User: The target is a CSD domain-containing protein.

Target sequence: MPIGKVKWYDAEKGFGFVSNPGDEDVYVGRNVLPQGVEEIFPGQRIEFDFAAGRRGPQALRVRVLDKPRRRTPSRKPEELGSMVSDVMTLLESQVQPVLNSGRYPERKTGRQVAEILRAIAKDLDS

Starting minibinder sequence: GKITKKELLKLLEKSKVVTENFKNAKDKEESFRSFQRAAIRLMEAIIEYAEAVAEGKEEPLSSEEMIELMSVASEMMDIIEDWWENN

Predicted complex (target, then binder):
């Protein structure tokens, strides 16, 4: 059974592709993921069986060899882009001026911005 | 990193052309594998670029660049999803 690395997986659509060293990338659908595995993440090593077909190779069974770095599904890129825009506005309007004056923002503002930054970083660091 | 902003945006423009060519293809079965390879590469490139930004090696995309990139990627993935489910 070949071992490859996840190239990407779209949890919302329920499919992705894994490398098969020296061969064509292999389609991985939701239905072949192990029980209890909702998604797979770029860079994870997986062991798989596959069948060739007109659409290309398709995984028949998958075993995940590495523990995921992230367990939560990633947001849509468009949603992430909106979050980035929102946090940039908050940083420019409510954080940078206060820090430049030698003070920290109010706890509520700081917590709100920090939560958004952590969510963005988590999605970008996947 | 592995990919620069120029390389990513060039790949984005290529992906638009590949998508239009596939939509207009007379024999979609014959052209699908090539389309799929292009989609896989675009998604890989997006992830590589995101990693480069996180490492401080590249600047974040503008909101407009990000929206356009994700729109094209989403359309390509929709086509792949539909193809695998219906063909």
């Amino acid at each position: 059974m070949p071992i490859g690395k996840v190239k990407w997986y779209d949890a919302e659509k329920g499919f992705g592709f894994v490398s098969n060293p020296g061969d064509e990338d292999v389609y991985v659908g939701r239905n072949v993921l192990p029980q209890g595995v909702e998604e797979i993440f770029p860079g994870q090593r997986i062991e798989f069986d596959f069948a060739a077909g007109r659409r290309g190779p398709q995984a028949l069974r998958v075993r995940v060899l590495d523990k995921p770095r992230r367990r939560t599904p990633s947001r849509k890129p468009e949603e992430l882009g909106s979050m980035v825009s929102d946090v940039m506005t908050l940083l420019e309007s409510q954080v940078q001026p206060v820090l430049n004056s030698g003070r920290y923002p109010e706890r509520k503002t700081g917590r709100q911005v920090a939560e958004i930054l952590r969510a963005i970083a988590k999605d970008l660091d996947s | 990193g592995k990919i620069t902003k120029k390389e990513l945006l060039k790949l984005l423009e290529k992906s638009k052309v590949v998508t239009e060519n596939f939509k207009n293809a007379k024999d979609k079965e014959e052209s699908f594998r090539s389309f799929q390879r292009a989609a896989i590469r675009l998604m890989e490139a997006i992830i590589e670029y995101a990693e480069a930004v996180a490492e401080g090696k590249e600047e974040p995309l503008s909101s407009e660049e990000m929206i356009e990139l994700m729109s094209v990627a989403s359309e390509m993935m929709d086509i792949i999803e539909d193809w695998w489910e219906n063909n």

Every structure and outcome here is predicted, and none comes from a measurement.

The binder's Ile40, in helix 2, rests against target Phe17 and Asp25 and has a backbone hydrogen bond to Trp8. Could changing isoleucine 40 to asparagine cost the binder some of its grip?

Expert: No, the predicted grip tightens, and this becomes the working design. The binder shifts, and Asn40 hydrogen-bonds to target Trp8 and Asp25 while still touching Phe17. A small amide probably suits these polar partners better than a hydrocarbon does.

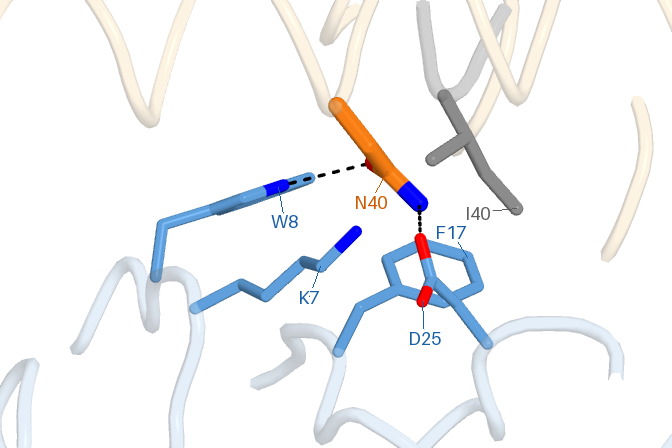
Isoleucine 40 to asparagine, with the old side chain in gray, the new in orange, and target Lys7, Trp8, Phe17 and Asp25 in blue. Only one of the repeated predictions is pictured each time, with dashes for its possible hydrogen bonds; only those that persist from model to model count as bonds in the text.

User: Binder Ala50, in helix 2, has no steady target contact. Where does alanine 50 to arginine land relative to the working design?

Expert: On par in the predictions, so it is not kept. Arg50 forms a salt bridge with target Asp86, but the binder moves and its Arg33 loses one with target Glu24. Gain and loss may cancel.

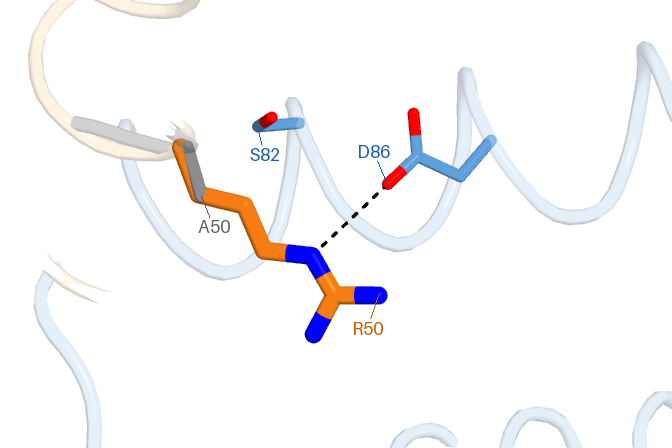
Alanine 50 to arginine near target Ser82 and Asp86, with the old binder laid onto the new pose.

User: In binder helix 3, Ile80 touches target Phe15 and Phe17, while Glu81 touches Phe15 and pairs with Lys13. What would you expect isoleucine 80 to phenylalanine plus glutamate 81 to methionine to do to binding?

Expert: Probably weaken it greatly, so both are dropped. The variant cannot be placed reliably on the target. A rigid ring might crowd the target's phenylalanines, but this round cannot separate the replacements.

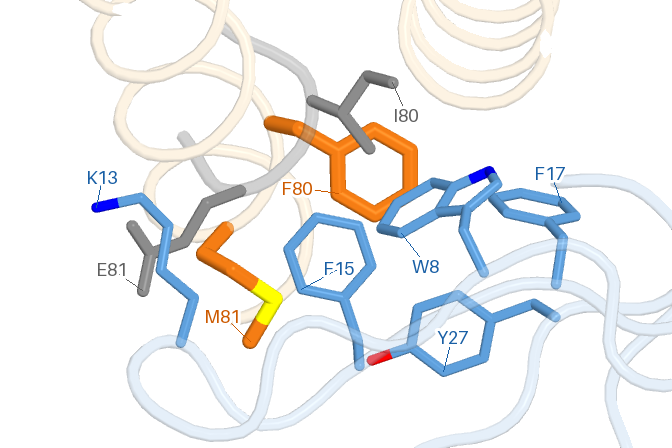
Isoleucine 80 to phenylalanine and glutamate 81 to methionine, with target Lys13, Phe15 and Phe17.

User: Indicate whether glutamate 81 to aspartate alone, shortening the side chain that meets target Lys13 and Phe15, raises, lowers or preserves binding.

Expert: It preserves predicted binding, and the working design stays. Asp81 still touches target Phe15 but no longer reaches Lys13, which suggests that this salt bridge is dispensable.

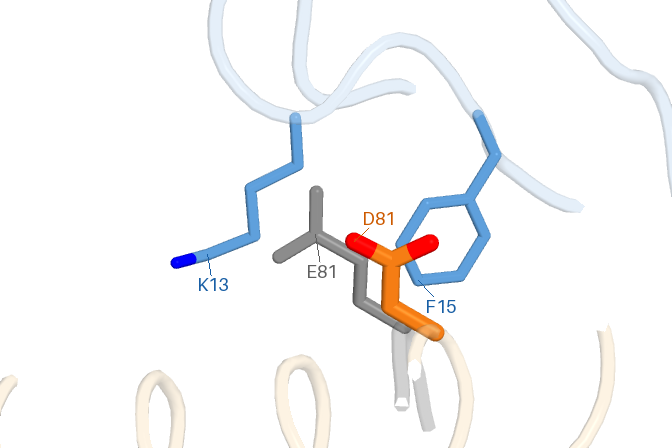
Glutamate 81 to aspartate beside target Lys13 and Phe15.

User: Binder Ser74, in helix 3, lacks a steady partner on the target. Could serine 74 to methionine loosen the grip?

Expert: No, the modelled grip stays as before, and serine remains. In a shifted pose, Met74 lies against target Arg111 and Glu115. These charged neighbours probably offer a nonpolar side chain little reward.

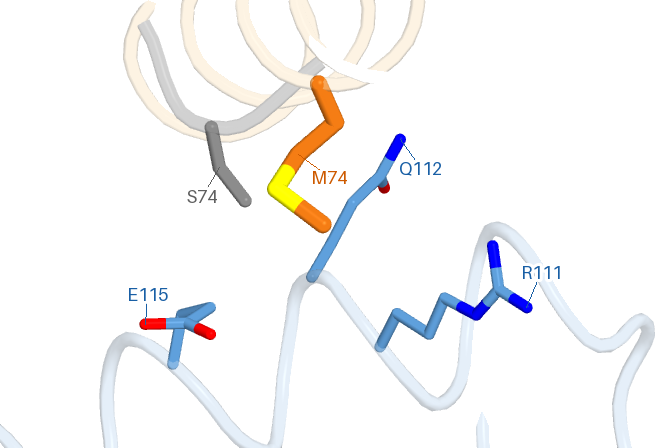
Serine 74 to methionine with target Arg111, Gln112 and Glu115.

User: Binder Asn40 hydrogen-bonds to target Trp8 and Asp25. Where does asparagine 40 to arginine stand against the working design?

Expert: Far below it in the predictions, so asparagine stays. No trustworthy bound arrangement emerges. Although its charge complements target Asp25, arginine is probably too long for the site.

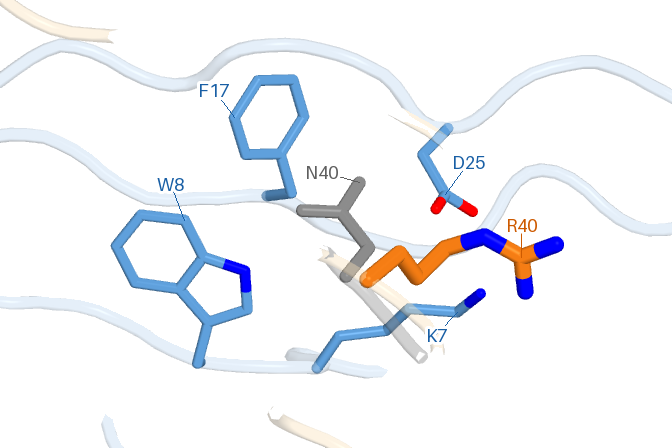
Asparagine 40 to arginine, overlaid on the earlier pose beside target Trp8, Phe17 and Asp25.

User: Binder Trp84, in helix 3, touches target Tyr27, Arg55, Gly56 and Gln58. What would you expect from tryptophan 84 to phenylalanine together with asparagine 40 to phenylalanine, at the site by target Trp8 and Asp25?

Expert: Probably much weaker binding, and neither is kept. The binder's placement becomes uncertain. Phenylalanine cannot supply the side-chain hydrogen bonds of Asn40, a plausible cause, though neither replacement is isolated here.

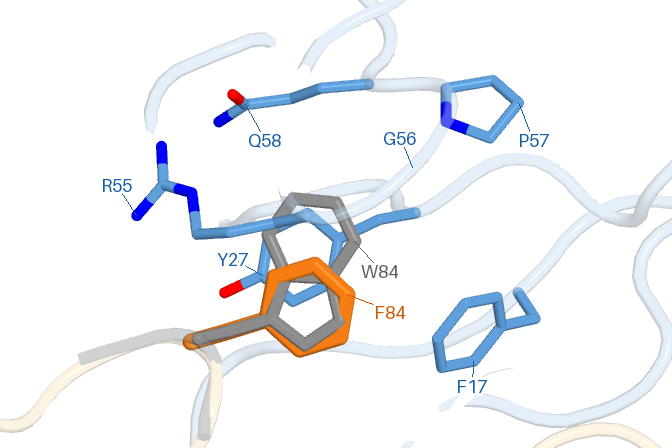
Tryptophan 84 to phenylalanine, overlaid on the earlier pose near target Tyr27, Arg55 and Gln58.

User: Binder Glu51, in helix 2, makes no lasting target contact. Indicate whether glutamate 51 to histidine raises, lowers or preserves binding.

Expert: It lowers computed binding and is discarded. The pose shifts, but His51 finds no steady partner either, so the contacts do not explain the loss.

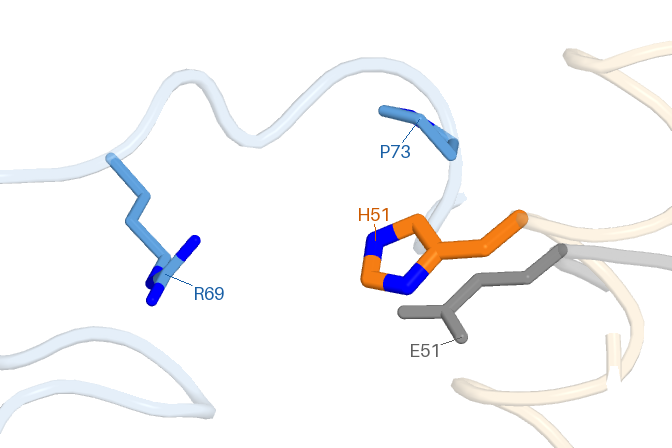
Glutamate 51 to histidine with target Arg69 and Pro73.

User: Could tryptophan 84 to arginine, removing the ring that lies against target Tyr27, Arg55, Gly56 and Gln58, cost some grip?

Expert: Yes, the predicted grip loosens sharply, so tryptophan stays. Arg84 still touches target Tyr27 and hydrogen-bonds to Arg55 and Gln58, but it brings a positive charge close to Arg55. Binder Ile80 also loses target Phe17. Repulsion and lost aromatic packing likely outweigh the added hydrogen bonds.

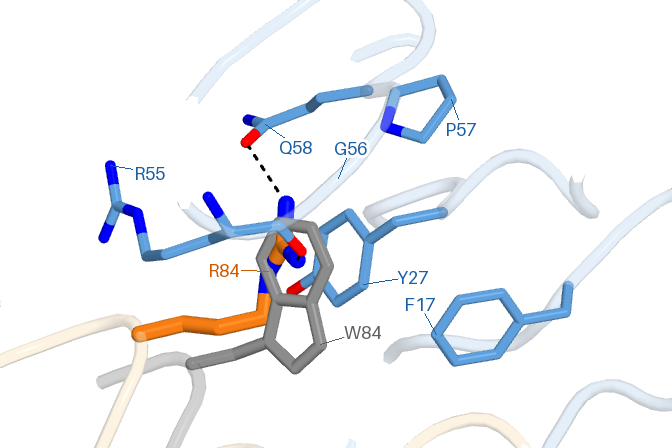
Tryptophan 84 to arginine among target Tyr27, Arg55, Gly56 and Gln58.

User: Binder Glu29, in helix 2, forms a salt bridge with target Arg54. Where does glutamate 29 to arginine land?

Expert: Level with the working design, as computed, and it is not adopted. The bridge gives way to neighbouring positive charges. Target Arg54 sits in a loop, where movement or water may soften the repulsion.

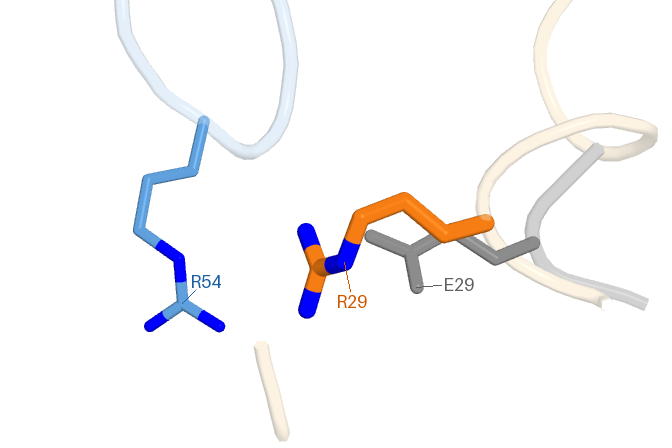
Glutamate 29 to arginine beside target Arg54.

User: Binder Met77, in helix 3, leans on target Trp8 and Lys13. What would you expect methionine 77 to lysine to do to binding, if anything?

Expert: Probably strengthen it, and it joins the working design. Lys77 keeps those contacts and adds a salt bridge with target Asp10. Its long carbon chain seems to stand in for methionine while its tip reaches the acid. Binder Ser63 also gains a hydrogen bond to target Asp86.

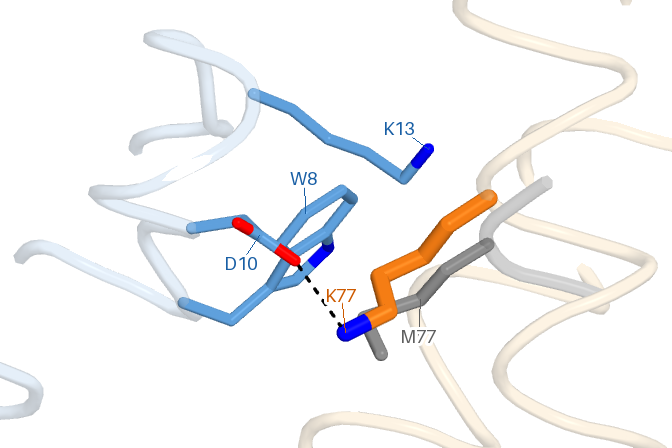
Methionine 77 to lysine with target Trp8, Asp10 and Lys13.

User: Indicate whether asparagine 40 to leucine, replacing the amide that bonds to target Trp8 and Asp25, raises, lowers or preserves binding.

Expert: It lowers predicted binding severely and is dropped. There is no dependable pose to inspect. Leucine is close to asparagine in size, so this site appears to need hydrogen bonding as well as a compact shape.

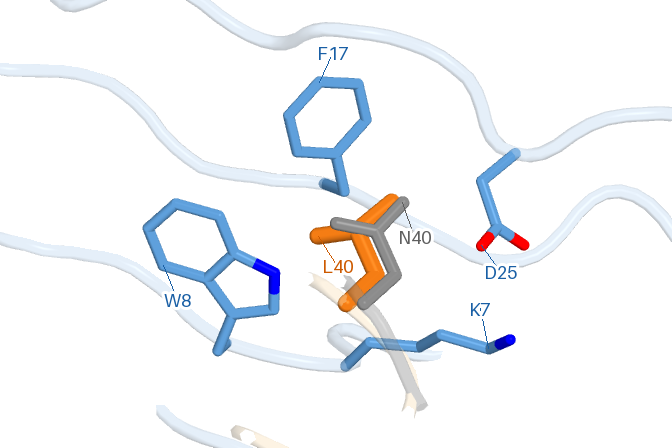
Asparagine 40 to leucine, overlaid on the earlier pose near target Trp8, Phe17 and Asp25.

User: Binder Lys77 touches target Trp8 and Lys13 and pairs with Asp10. Could lysine 77 to asparagine weaken the grip?

Expert: Yes, the modelled grip loosens greatly, so lysine stays. Asn77 still touches target Trp8 and hydrogen-bonds to Lys13, but the bridge to Asp10 is gone. A short, neutral side chain probably lacks both the reach and the charge for this spot.

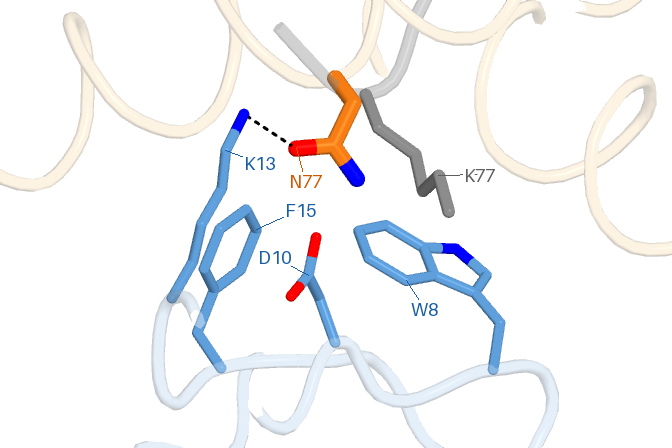
Lysine 77 to asparagine with target Trp8, Asp10, Lys13 and Phe15.

User: Binder Phe32, in helix 2, only grazes target Arg55, and binder Ser63, in helix 3, hydrogen-bonds to target Asp86. Where does phenylalanine 32 to valine plus serine 63 to glycine land relative to the working design?

Expert: Above it in the predictions, and both are carried forward. Val32 has no steady target contact, while Gly63 bonds to target Asp86 through its backbone. Binder Asn87 gains a hydrogen bond to target Arg54, and binder Ile47 loses target Trp8. Smaller side chains may let the binder settle better, but neither replacement can take the credit alone.

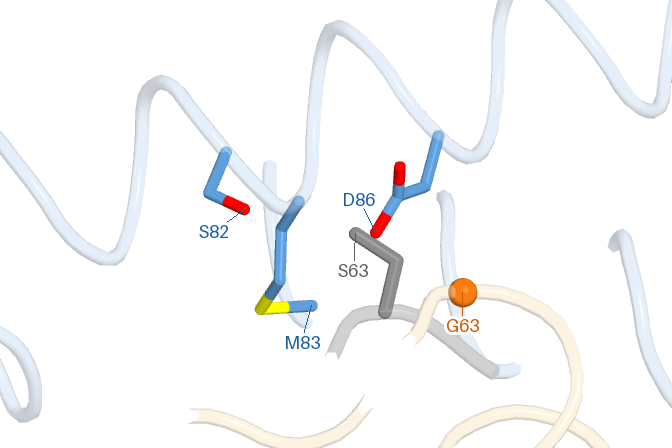
Serine 63 to glycine near target Ser82, Met83 and Asp86.

User: Binder Ala50 still has no steady partner, and Trp84 lies against target Tyr27, Arg55, Gly56 and Gln58. What would you expect from alanine 50 to arginine with tryptophan 84 to phenylalanine?

Expert: Probably weaker binding, so the pair is set aside. Arg50 bridges to target Asp86, and Phe84 trades target Gly56 for Phe17. The binder shifts, and its Arg33 loses target Glu24 and Gly53, although its Arg37 picks up Glu24. That rearrangement may be the cost.

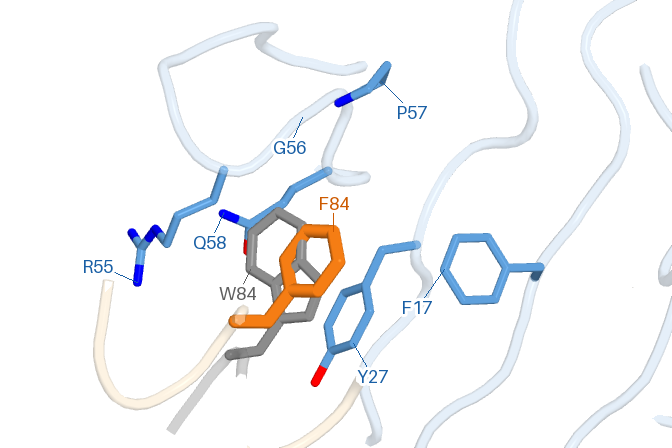
Tryptophan 84 to phenylalanine with target Phe17, Tyr27, Arg55 and Gln58.

User: Indicate how binding responds to alanine 50 to arginine with glutamate 81 to leucine, where only the glutamate steadily touches the target, at Lys13 and Phe15.

Expert: Predicted binding falls, and neither is kept. Arg50 again pairs with target Asp86, while Leu81 touches only Phe15. The binder moves, losing contacts with target Arg54, Glu115 and Ile116, though its Met66 gains others. Every variant with Arg50 shifts, hinting that its bridge comes at a price elsewhere.

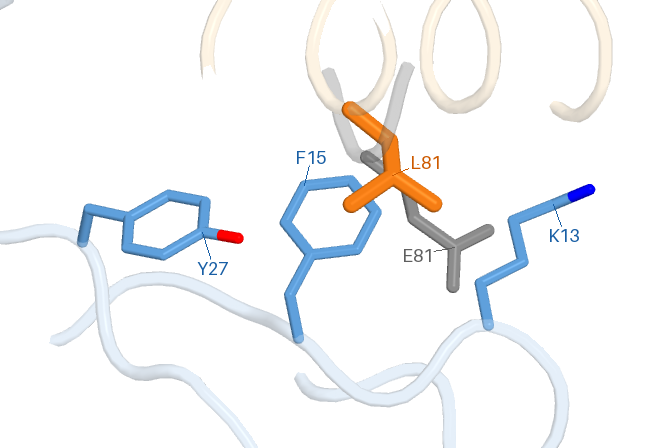
Glutamate 81 to leucine beside target Lys13, Phe15 and Tyr27.

User: Binder Met66, in helix 3, has no consistent target contact in the working design. Could methionine 66 to alanine cost some grip?

Expert: No, the computed grip is about the same, and methionine remains. Ala66 sits against target Glu79 and Met83, but so small a side chain probably buries too little surface to matter.

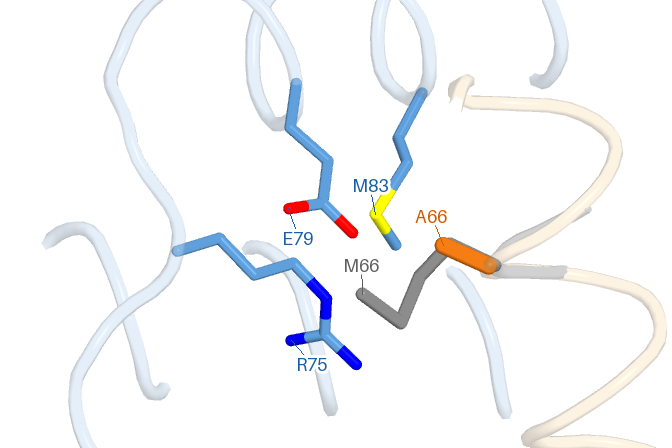
Methionine 66 to alanine near target Arg75, Glu79 and Met83, with the old binder laid onto the new pose.

User: Binder Glu81 meets target Lys13 and Phe15, and Trp84 meets target Tyr27 and the Arg55 loop. Where does glutamate 81 to leucine with tryptophan 84 to phenylalanine land?

Expert: On par in the predictions, leaving the working design unchanged. Leu81 keeps target Phe15, and Phe84 keeps the tryptophan's partners, so a smaller ring seems adequate. Each replacement fares worse when paired with Arg50, although Arg50 alone is neutral in an earlier design, which suggests that these effects depend on context.

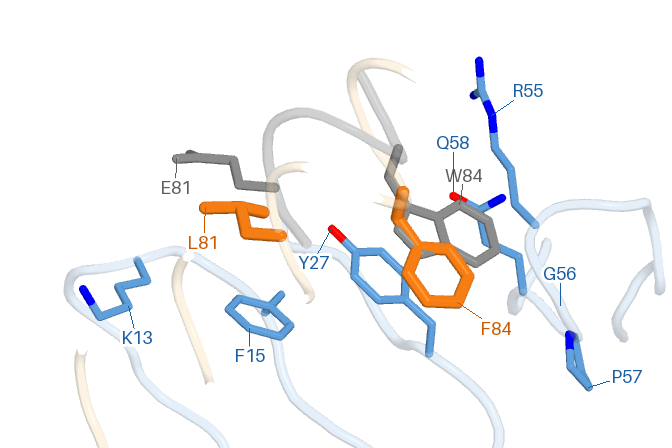
Glutamate 81 to leucine and tryptophan 84 to phenylalanine, with target Lys13, Phe15, Tyr27 and Arg55.

User: Which design is best overall, and what does this target want from a binder?

Expert: The best combines phenylalanine 32 to valine, isoleucine 40 to asparagine, serine 63 to glycine and methionine 77 to lysine. It is predicted to bind far better than the start, with a confidently modelled interface.

Final sequence: GKITKKELLKLLEKSKVVTENFKNAKDKEESVRSFQRAANRLMEAIIEYAEAVAEGKEEPLSGEEMIELMSVASEMKDIIEDWWENN

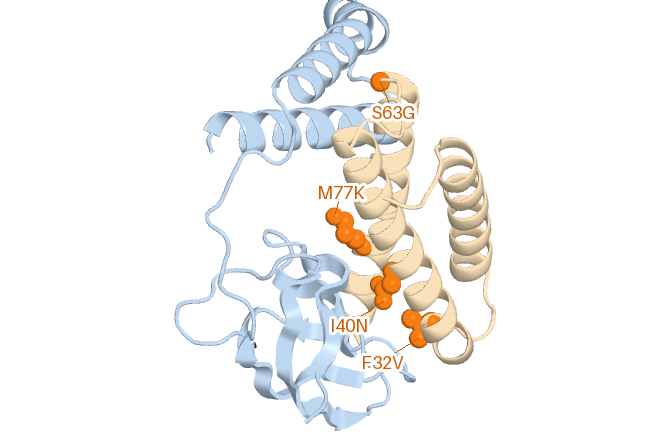
The final complex, with the target in pale blue, the binder in pale orange and the side chains that differ from the start as orange spheres.

The predictions favor a binder whose helices 2 and 3 cover the target's aromatic Trp8, Phe15, Phe17 and Tyr27 while satisfying the polar groups beside them. The clearest preferences are a small hydrogen-bonding amide at binder position 40 for target Trp8 and Asp25, a long positive side chain at 77 for target Asp10, and an aromatic ring at 84 against target Tyr27 and Arg55. Binder Val32 and Gly63 are favored as a pair. Binder Met43 and Ile80 add nonpolar packing, and Arg33, Glu44 and Asp78 add salt bridges, though none of these is varied alone.

Binder positions 29, 66, 74 and 81 appear more forgiving. The predictions argue against greasy or bulky residues at 40, a short neutral one at 77, a positive charge at 84, histidine at 51, and phenylalanine at 80 combined with methionine at 81. They also give no reward for a new salt bridge, such as that of binder Arg50, when established contacts are lost along the way.